Interviewer: The target is a YdhG-like domain-containing protein from Cellulomonas: MARGDAPASTVEEYLDALPAADAAALRRVRDEILALVPGGDQRISYQVPCVTYRDRPLVSLSRARDHLSLHLQSPPLARALAGTVTDVRWSGATAHFTADAPPSRATLEQVVRGRIAEVDARLDARSAGRG

The starting nanobody, numbered sequentially along its chain, is: DVQLVESGGGLVQAGGSLRLSCAASGFTGISLYSYWGRQAPGKGREWVSGITYSTGLPAYASSVKGRFTISRDNAKNTLYLQMNNLKPEDTALYYCARLVLDRSEDEIYVYWGQGTQVTVSS

Here is the predicted structure of the unmutated complex.
């Protein structure tokens, strides 16, 4: 159970502790992401919700005081997308948004498909090219 | 020398079609993801379409879905964008980008082309 300063232990515990609009927005974004990741799962990682793929972090979600965040876990992908994806505000490998203006489906597709490709390539390269 | 070179742009009447090409050369890593973006005069950049190399699955911006088709030719190391039913709103500089895993450095790099102009007259 959560203590006074203890972090949430499940994704639903984390979301349930947020203001209603923020929780609803993050749930919708999380559900859309999971739908794009067949066999994907979720857990708390570094105290925030994390969607996983092939037992690796894929993306994470969080709430800050005045915005919501989608953490890509990939600075190169974020740089590649920041030139053309404009419905979020980029800060490093993180896309900021608000409950009233969530990332579009196209943005989520680009982020998730790019991250899946990165995870696949890194795992396959490690097994094939571990020189 | 790593290069991405777009071609196939030009002037076309509304309702017409163009096929853009993005020829890649000098890559030694593993291609992960490629996409087309565009930038209209005085406007910000817009993602148009992307394709994941490992799965071949395409994705499209809602503004172009049903009209544009992304594809690739592995033998020619070339990415394509077939643009049908073009509208004046599609007028922009179109550029390709590629995300590449460099196995020697175990790093991921992004490369961009210079772009090809598409102008759609009403």
């Amino acid at each position: 159970m959560a203590r006074g300063d203890a972090p949430a232990s499940t994704v639903e515990e984390y979301l349930d502790a947020l203001p209603a609009a923020d929780a609803a927005a993050l749930r919708r974004v999380r559900d859309e992401i999971l739908a794009l990741v067949p066999g994907g799962d979720q857990r708390i990682s570094y105290q925030v919700p994390c969607v996983t793929y092939r037992d690796r972090p894929l993306v994470s979600l969080s709430r800050a005081r005045d915005h919501l965040s989608l953490h890509l876990q990939s600075p190169p992908l974020a740089r590649a997308l920041a030139g053309t994806v404009t419905d979020v505000r980029w800060s490093g490998a993180t896309a900021h948004f608000t409950a009233d203006a969530p990332p579009s489906r196209a943005t989520l597709e680009q982020v998730v498909r790019g991250r899946i490709a990165e995870v696949d390539a890194r795992l396959d390269a490690r097994s094939a090219g571990r020189g | 020398d790593v290069q991405l070179v777009e071609s196939g742009g030009g002037l076309v009447q509304a309702g017409g079609s163009l096929r853009l090409s993005c020829a890649a050369s000098g890559f030694t890593g593993i291609s992960l993801y490629s996409y087309w973006g565009r930038q209209a005069p005085g406007k910000g950049r817009e993602w148009v379409s992307g394709i994941t190399y490992s799965t071949g699955l395409p994705a499209y911006a809602s503004s172009v879905k049903g009209r544009f088709t992304i594809s690739r030719d592995n033998a020619k190391n070339t990415l394509y964008l077939q643009m049908n039913n073009l509208k004046p709103e599609d007028t922009a500089l179109y550029y390709c980008a590629r995300l590449v895993l460099d196995r020697s450095e175990d790093e991921i790099y992004v490369y961009w082309g210079q772009g090809t102009q598409v102008t759609v007259s009403s």

Designer: All structures and outcomes here are computational predictions, not laboratory measurements.

Interviewer: The first candidate is Glu107→Tyr in the binder's CDR3, where the glutamate has no stable contact with the target. How would you characterise the outcome?

Designer: Impaired binding is predicted, so the starting design remains the current lead. The candidate cannot be placed reliably on the target, and the glutamate's contacts don't explain why.

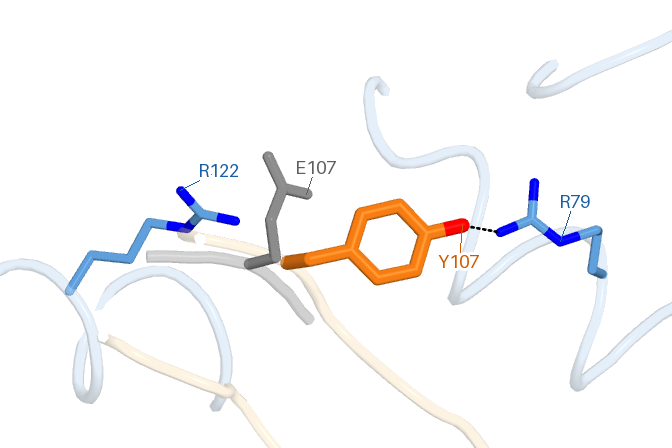
Binder Glu107→Tyr, with the old side chain gray, the new one orange, and target Arg79 and Arg122 blue. Only one of the repeated predictions is pictured each time, with dashes for its possible hydrogen bonds; the text goes by what most predictions agree on, which may be fewer bonds.

Interviewer: CDR3's Arg103 rests against target Ala125. Is Arg103→Ser going to bind worse?

Designer: Yes, worse, by prediction. No dependable binding mode emerges, perhaps because serine is too short to reach that part of the helix.

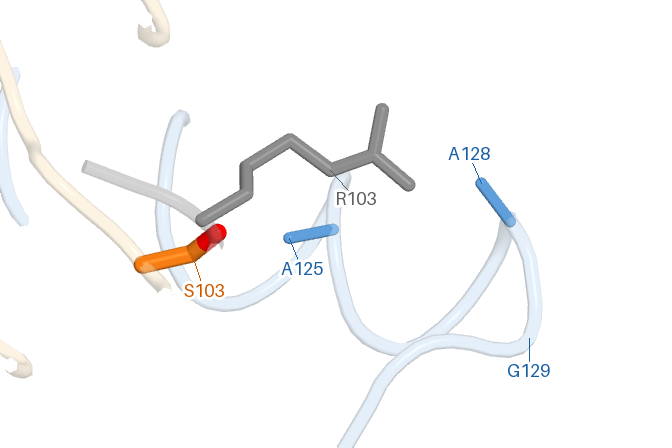
Binder Arg103→Ser with target Ala125, Ala128 and Gly129.

Interviewer: In the same loop, Leu101 sits against target Ala121. Rate Leu101→Gln as positive, negative or null for affinity.

Designer: Negative, most likely, and the modelled placement becomes uncertain. A polar amide is probably a poorer partner than leucine for alanine's methyl group.

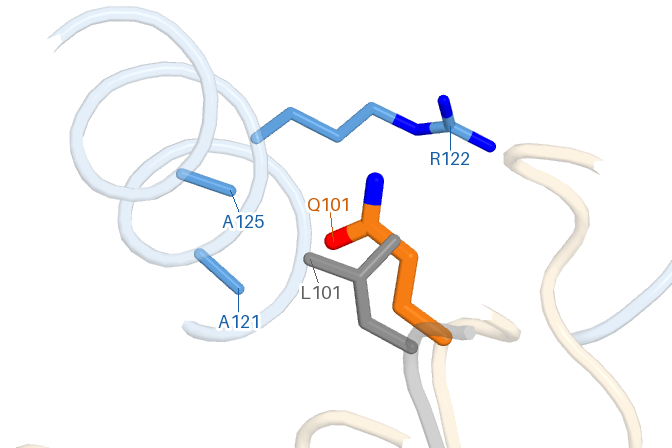
Binder Leu101→Gln, overlaid on the earlier design's pose, with target Ala121, Arg122 and Ala125.

Interviewer: CDR1's Leu32 contacts target Ala117 and Glu118, while CDR2's Pro58 grazes target Arg113. Estimate whether Leu32→Trp/Pro58→Tyr improves, impairs or maintains binding.

Designer: It likely impairs it, and the predicted complex is unreliable. The aromatic rings may be too bulky, though neither mutation can be blamed individually.

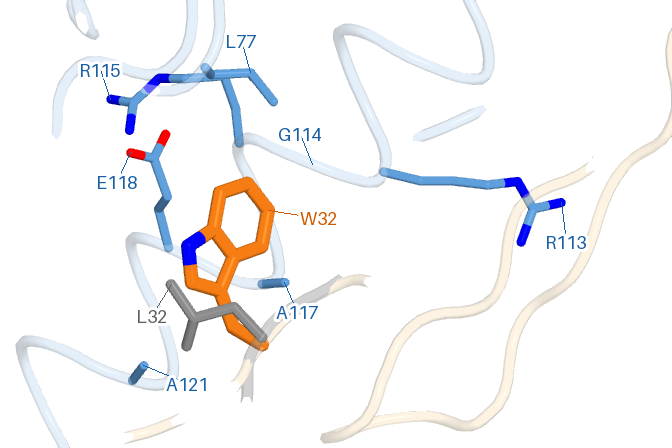
Binder Leu32→Trp, overlaid on the earlier design's pose, with target residues including Ala117 and Glu118.

Interviewer: Thr55 in CDR2 has no consistent target partner. True or false: Thr55→Arg would outperform the current lead.

Designer: True, it is predicted to bind better and becomes the current lead. The arginine hydrogen-bonds to target Tyr53 and forms a salt bridge with target Asp120, while binder Thr52 gains contact with target Arg113. Its length and charge probably let it engage groups that threonine cannot.

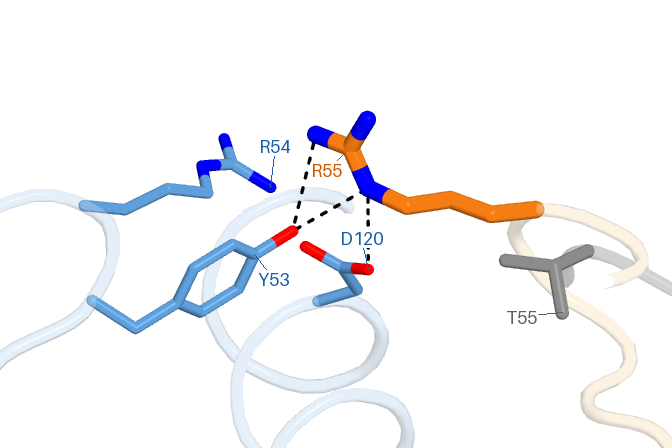
Binder Thr55→Arg with target Tyr53, Arg54 and Asp120.

Interviewer: In CDR3, Arg103 meets target Ala125 and Val110 meets target Ala80. Is binding preserved, improved or reduced following Arg103→Leu/Val110→Lys?

Designer: Greatly improved in the prediction, so both mutations carry forward. Lys110 hydrogen-bonds to target Thr84, Leu103 only brushes target Arg122 and Ala125, and binder Leu99 loses its packing against target Ala80. The hydrogen bond may help, as may removing a positive charge near target Arg122, but their effects aren't separated.

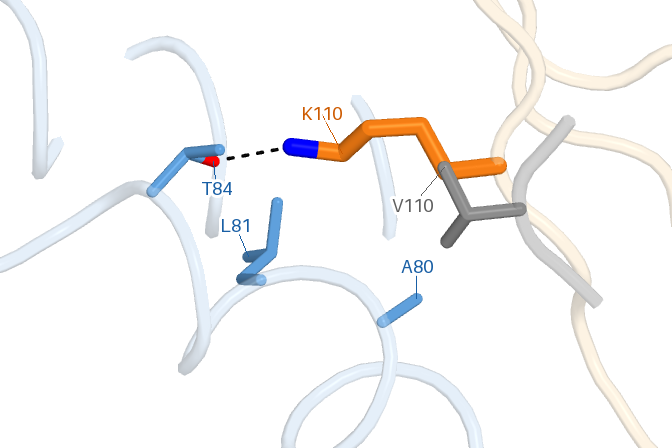
Binder Val110→Lys with target Ala80, Leu81 and Thr84.

Interviewer: CDR2's Ser54 lies against target Asp120 and hydrogen-bonds to it. Characterise the outcome of Ser54→Lys.

Designer: Improved binding is expected, making this the current lead. Lysine gives up that hydrogen bond but runs along target Asp120 and Asp124, forming a salt bridge with the latter. That attraction apparently outweighs repulsion from the target's nearby Arg54.

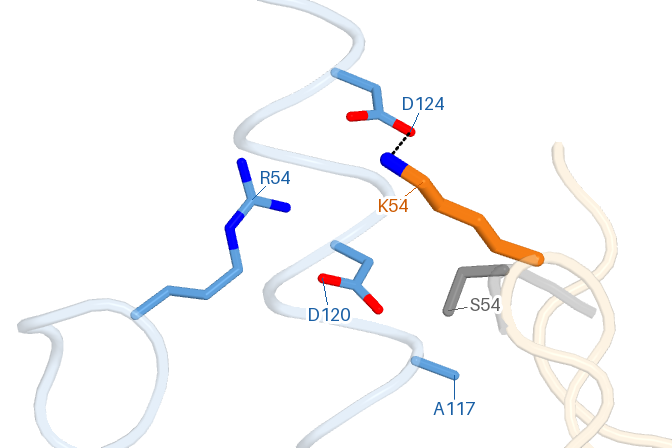
Binder Ser54→Lys with target Arg54, Ala117, Asp120 and Asp124.

Interviewer: Binder Leu101 now leans on target Arg122. Is Leu101→Asp going to bind worse?

Designer: Yes, far worse, as computed, with no trustworthy placement. Aspartate might seem a natural partner for arginine, but together with the glutamine result, this suggests the position needs nonpolar packing.

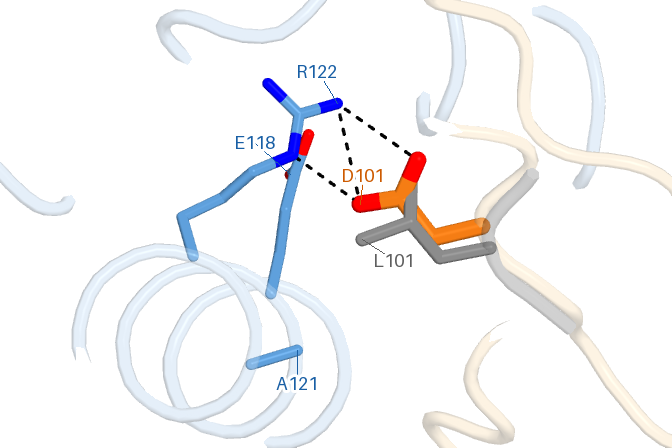
Binder Leu101→Asp with target Glu118, Ala121 and Arg122.

Interviewer: CDR3's Asp106 forms a salt bridge with that same target Arg122. How do you rate Asp106→Leu?

Designer: Strongly negative for predicted affinity. Leucine makes only glancing contact with target Pro76 and Arg122, which probably does little to replace the lost charge pair.

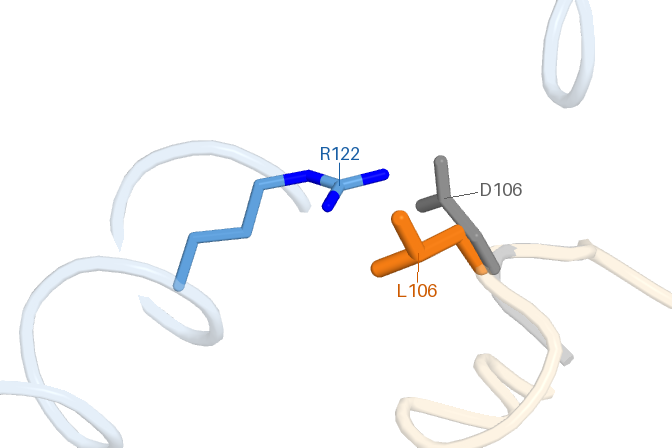
Binder Asp106→Leu with target Arg122.

Interviewer: Binder Pro58 scarcely reaches target Arg113. What is your estimate for Pro58→Thr?

Designer: It likely improves binding, according to the prediction, and joins the current lead. Thr58 makes a backbone hydrogen bond to target Arg113. Proline's ring restricts the main chain, so removing it may let the backbone settle into that bond.

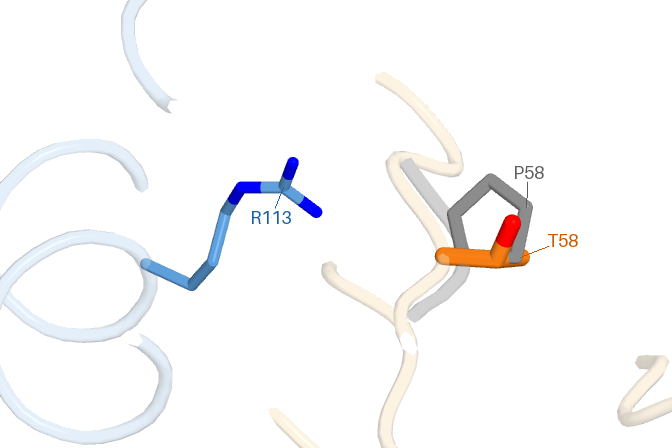
Binder Pro58→Thr with target Arg113.

Interviewer: CDR2's Leu57 nestles against target Pro38, Arg113 and Ile116, and binder Leu101 against target Arg122. True or false: Leu57→Tyr/Leu101→Tyr would outperform the current lead.

Designer: False, it is expected to underperform by a wide margin. Tyr57 keeps the same partners, and Tyr101 touches target Ala121 and Arg122, hydrogen-bonding to the arginine. However, target Arg113 loses its contact with binder Tyr33 and its bond to binder Thr58, and framework Trp47 loses target Glu109. The larger rings may shift the binder enough to loosen the interface elsewhere.

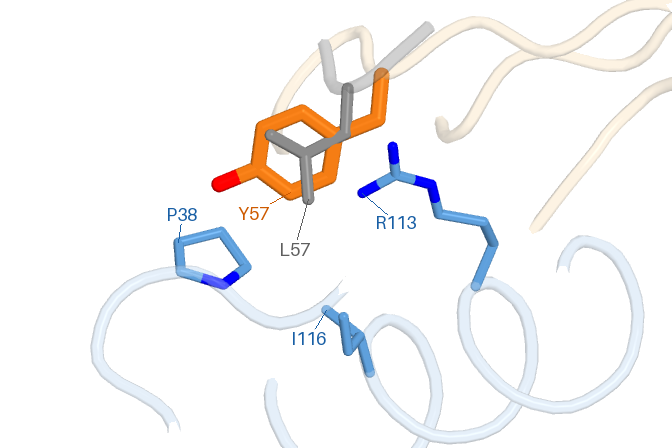
Binder Leu57→Tyr with target Pro38, Arg113 and Ile116.

Interviewer: Binder Leu57 occupies that same patch, and Leu103 skims target Arg122 and Ala125. Is binding preserved, improved or reduced following Leu57→Glu/Leu103→Glu?

Designer: Sharply reduced in the prediction, with no convincing bound arrangement. Burying a charge against target Pro38 and Ile116 is a plausible cost, though Glu103 could also contribute.

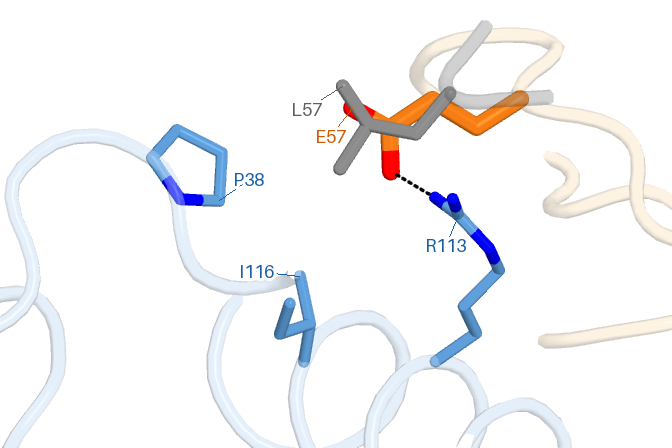
Binder Leu57→Glu with target Pro38, Arg113 and Ile116.

Interviewer: Binder Lys54 contacts target Asp120 and pairs with Asp124, while CDR3's Leu99 lightly touches target Leu77, Ala80 and Leu81. Characterise Lys54→Arg/Leu99→Val.

Designer: Impaired binding is predicted. The new arginine forms salt bridges with both aspartates, still close to the target's own Arg54, while Val99 grazes only target Ala80. Binder Tyr33 trades target Arg113 for Gly114, and binder Tyr35 gains target Thr84, but binder Trp47 and Leu57 lose target Glu109 and Pro38, respectively. The altered packing may outweigh the added salt bridge, and either mutation could be responsible.

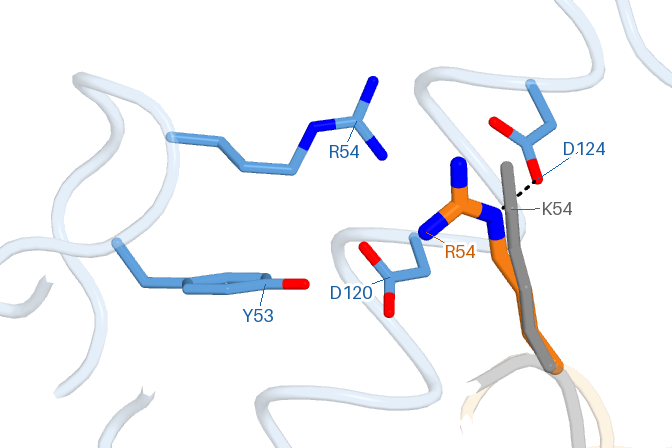
Binder Lys54→Arg with target Tyr53, Arg54, Asp120 and Asp124.

Interviewer: Is Leu57→Tyr alone, where the binder meets target Pro38, Arg113 and Ile116, going to bind worse?

Designer: Yes, worse, as modelled. Tyrosine touches the same residues, so the contacts don't explain it, though leucine may simply fit better. The drop is smaller than with Leu57→Tyr/Leu101→Tyr, suggesting that Tyr101 adds its own penalty in that pair.

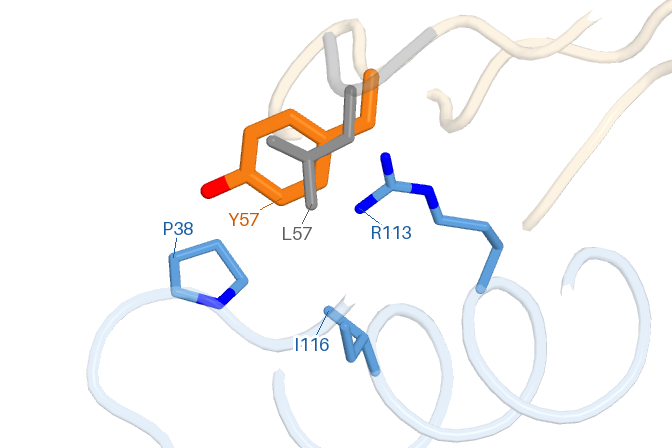
Binder Leu57→Tyr with target Pro38, Arg113 and Ile116.

Interviewer: Binder Leu32 rests on target Ala117 and Glu118, and binder Arg55 lies against target Tyr53, hydrogen-bonding to it. Rate Leu32→Ile/Arg55→Ile for affinity.

Designer: Strongly negative, by prediction. Ile32 keeps its partners, but Ile55 loses the hydrogen bond and only brushes target Pro38, Tyr53, Ile116 and Asp120. Binder Trp47 also loses target Glu109. Removing arginine's reach and polar tip is a likely cause, although the change at position 32 may matter too.

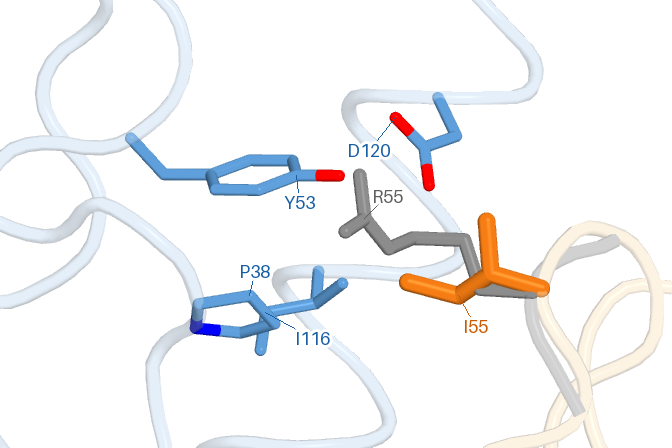
Binder Arg55→Ile with target Pro38, Tyr53, Ile116 and Asp120.

Interviewer: Which candidate is best overall?

Designer: The one carrying Ser54→Lys/Thr55→Arg/Pro58→Thr/Arg103→Leu/Val110→Lys. Its interface is modelled with confidence, and it is predicted to bind far better than the start: DVQLVESGGGLVQAGGSLRLSCAASGFTGISLYSYWGRQAPGKGREWVSGITYKRGLTAYASSVKGRFTISRDNAKNTLYLQMNNLKPEDTALYYCARLVLDLSEDEIYKYWGQGTQVTVSS

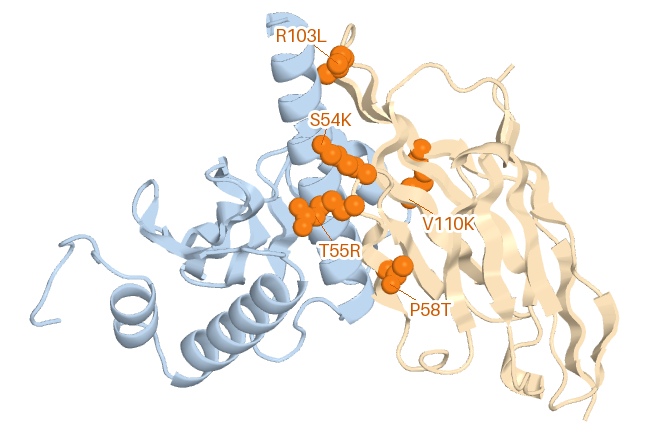
The final complex, with the target pale blue, the binder pale orange and side chains that differ from the start as orange spheres.

Interviewer: What does this target want from a binder?

Designer: The predictions favor aliphatic packing on a largely helical surface, combined with well-placed charges. In CDR2, that means long, positive side chains: Lys54 for target Asp120 and Asp124, and Arg55 for target Tyr53. Binder Leu57 covers target Pro38 and Ile116, and Thr58 allows a backbone bond to target Arg113.

In CDR3, they favor nonpolar Leu101 and acidic Asp106, both engaging target Arg122. Leu103 and Lys110 are supported as a pair, with the lysine bonding to target Thr84. Binder Glu107 ends up in a salt bridge with target Arg79, while binder Leu32, Tyr33, Trp47 and Ile108 supply further packing along the helices.

The predictions argue against polar or charged replacements at binder position 101, tyrosine at 57 or 107, serine at 103, and removing the acid at 106. They also favor judging the whole interface, because a candidate can gain a hydrogen bond or salt bridge, lose packing elsewhere, and fare worse.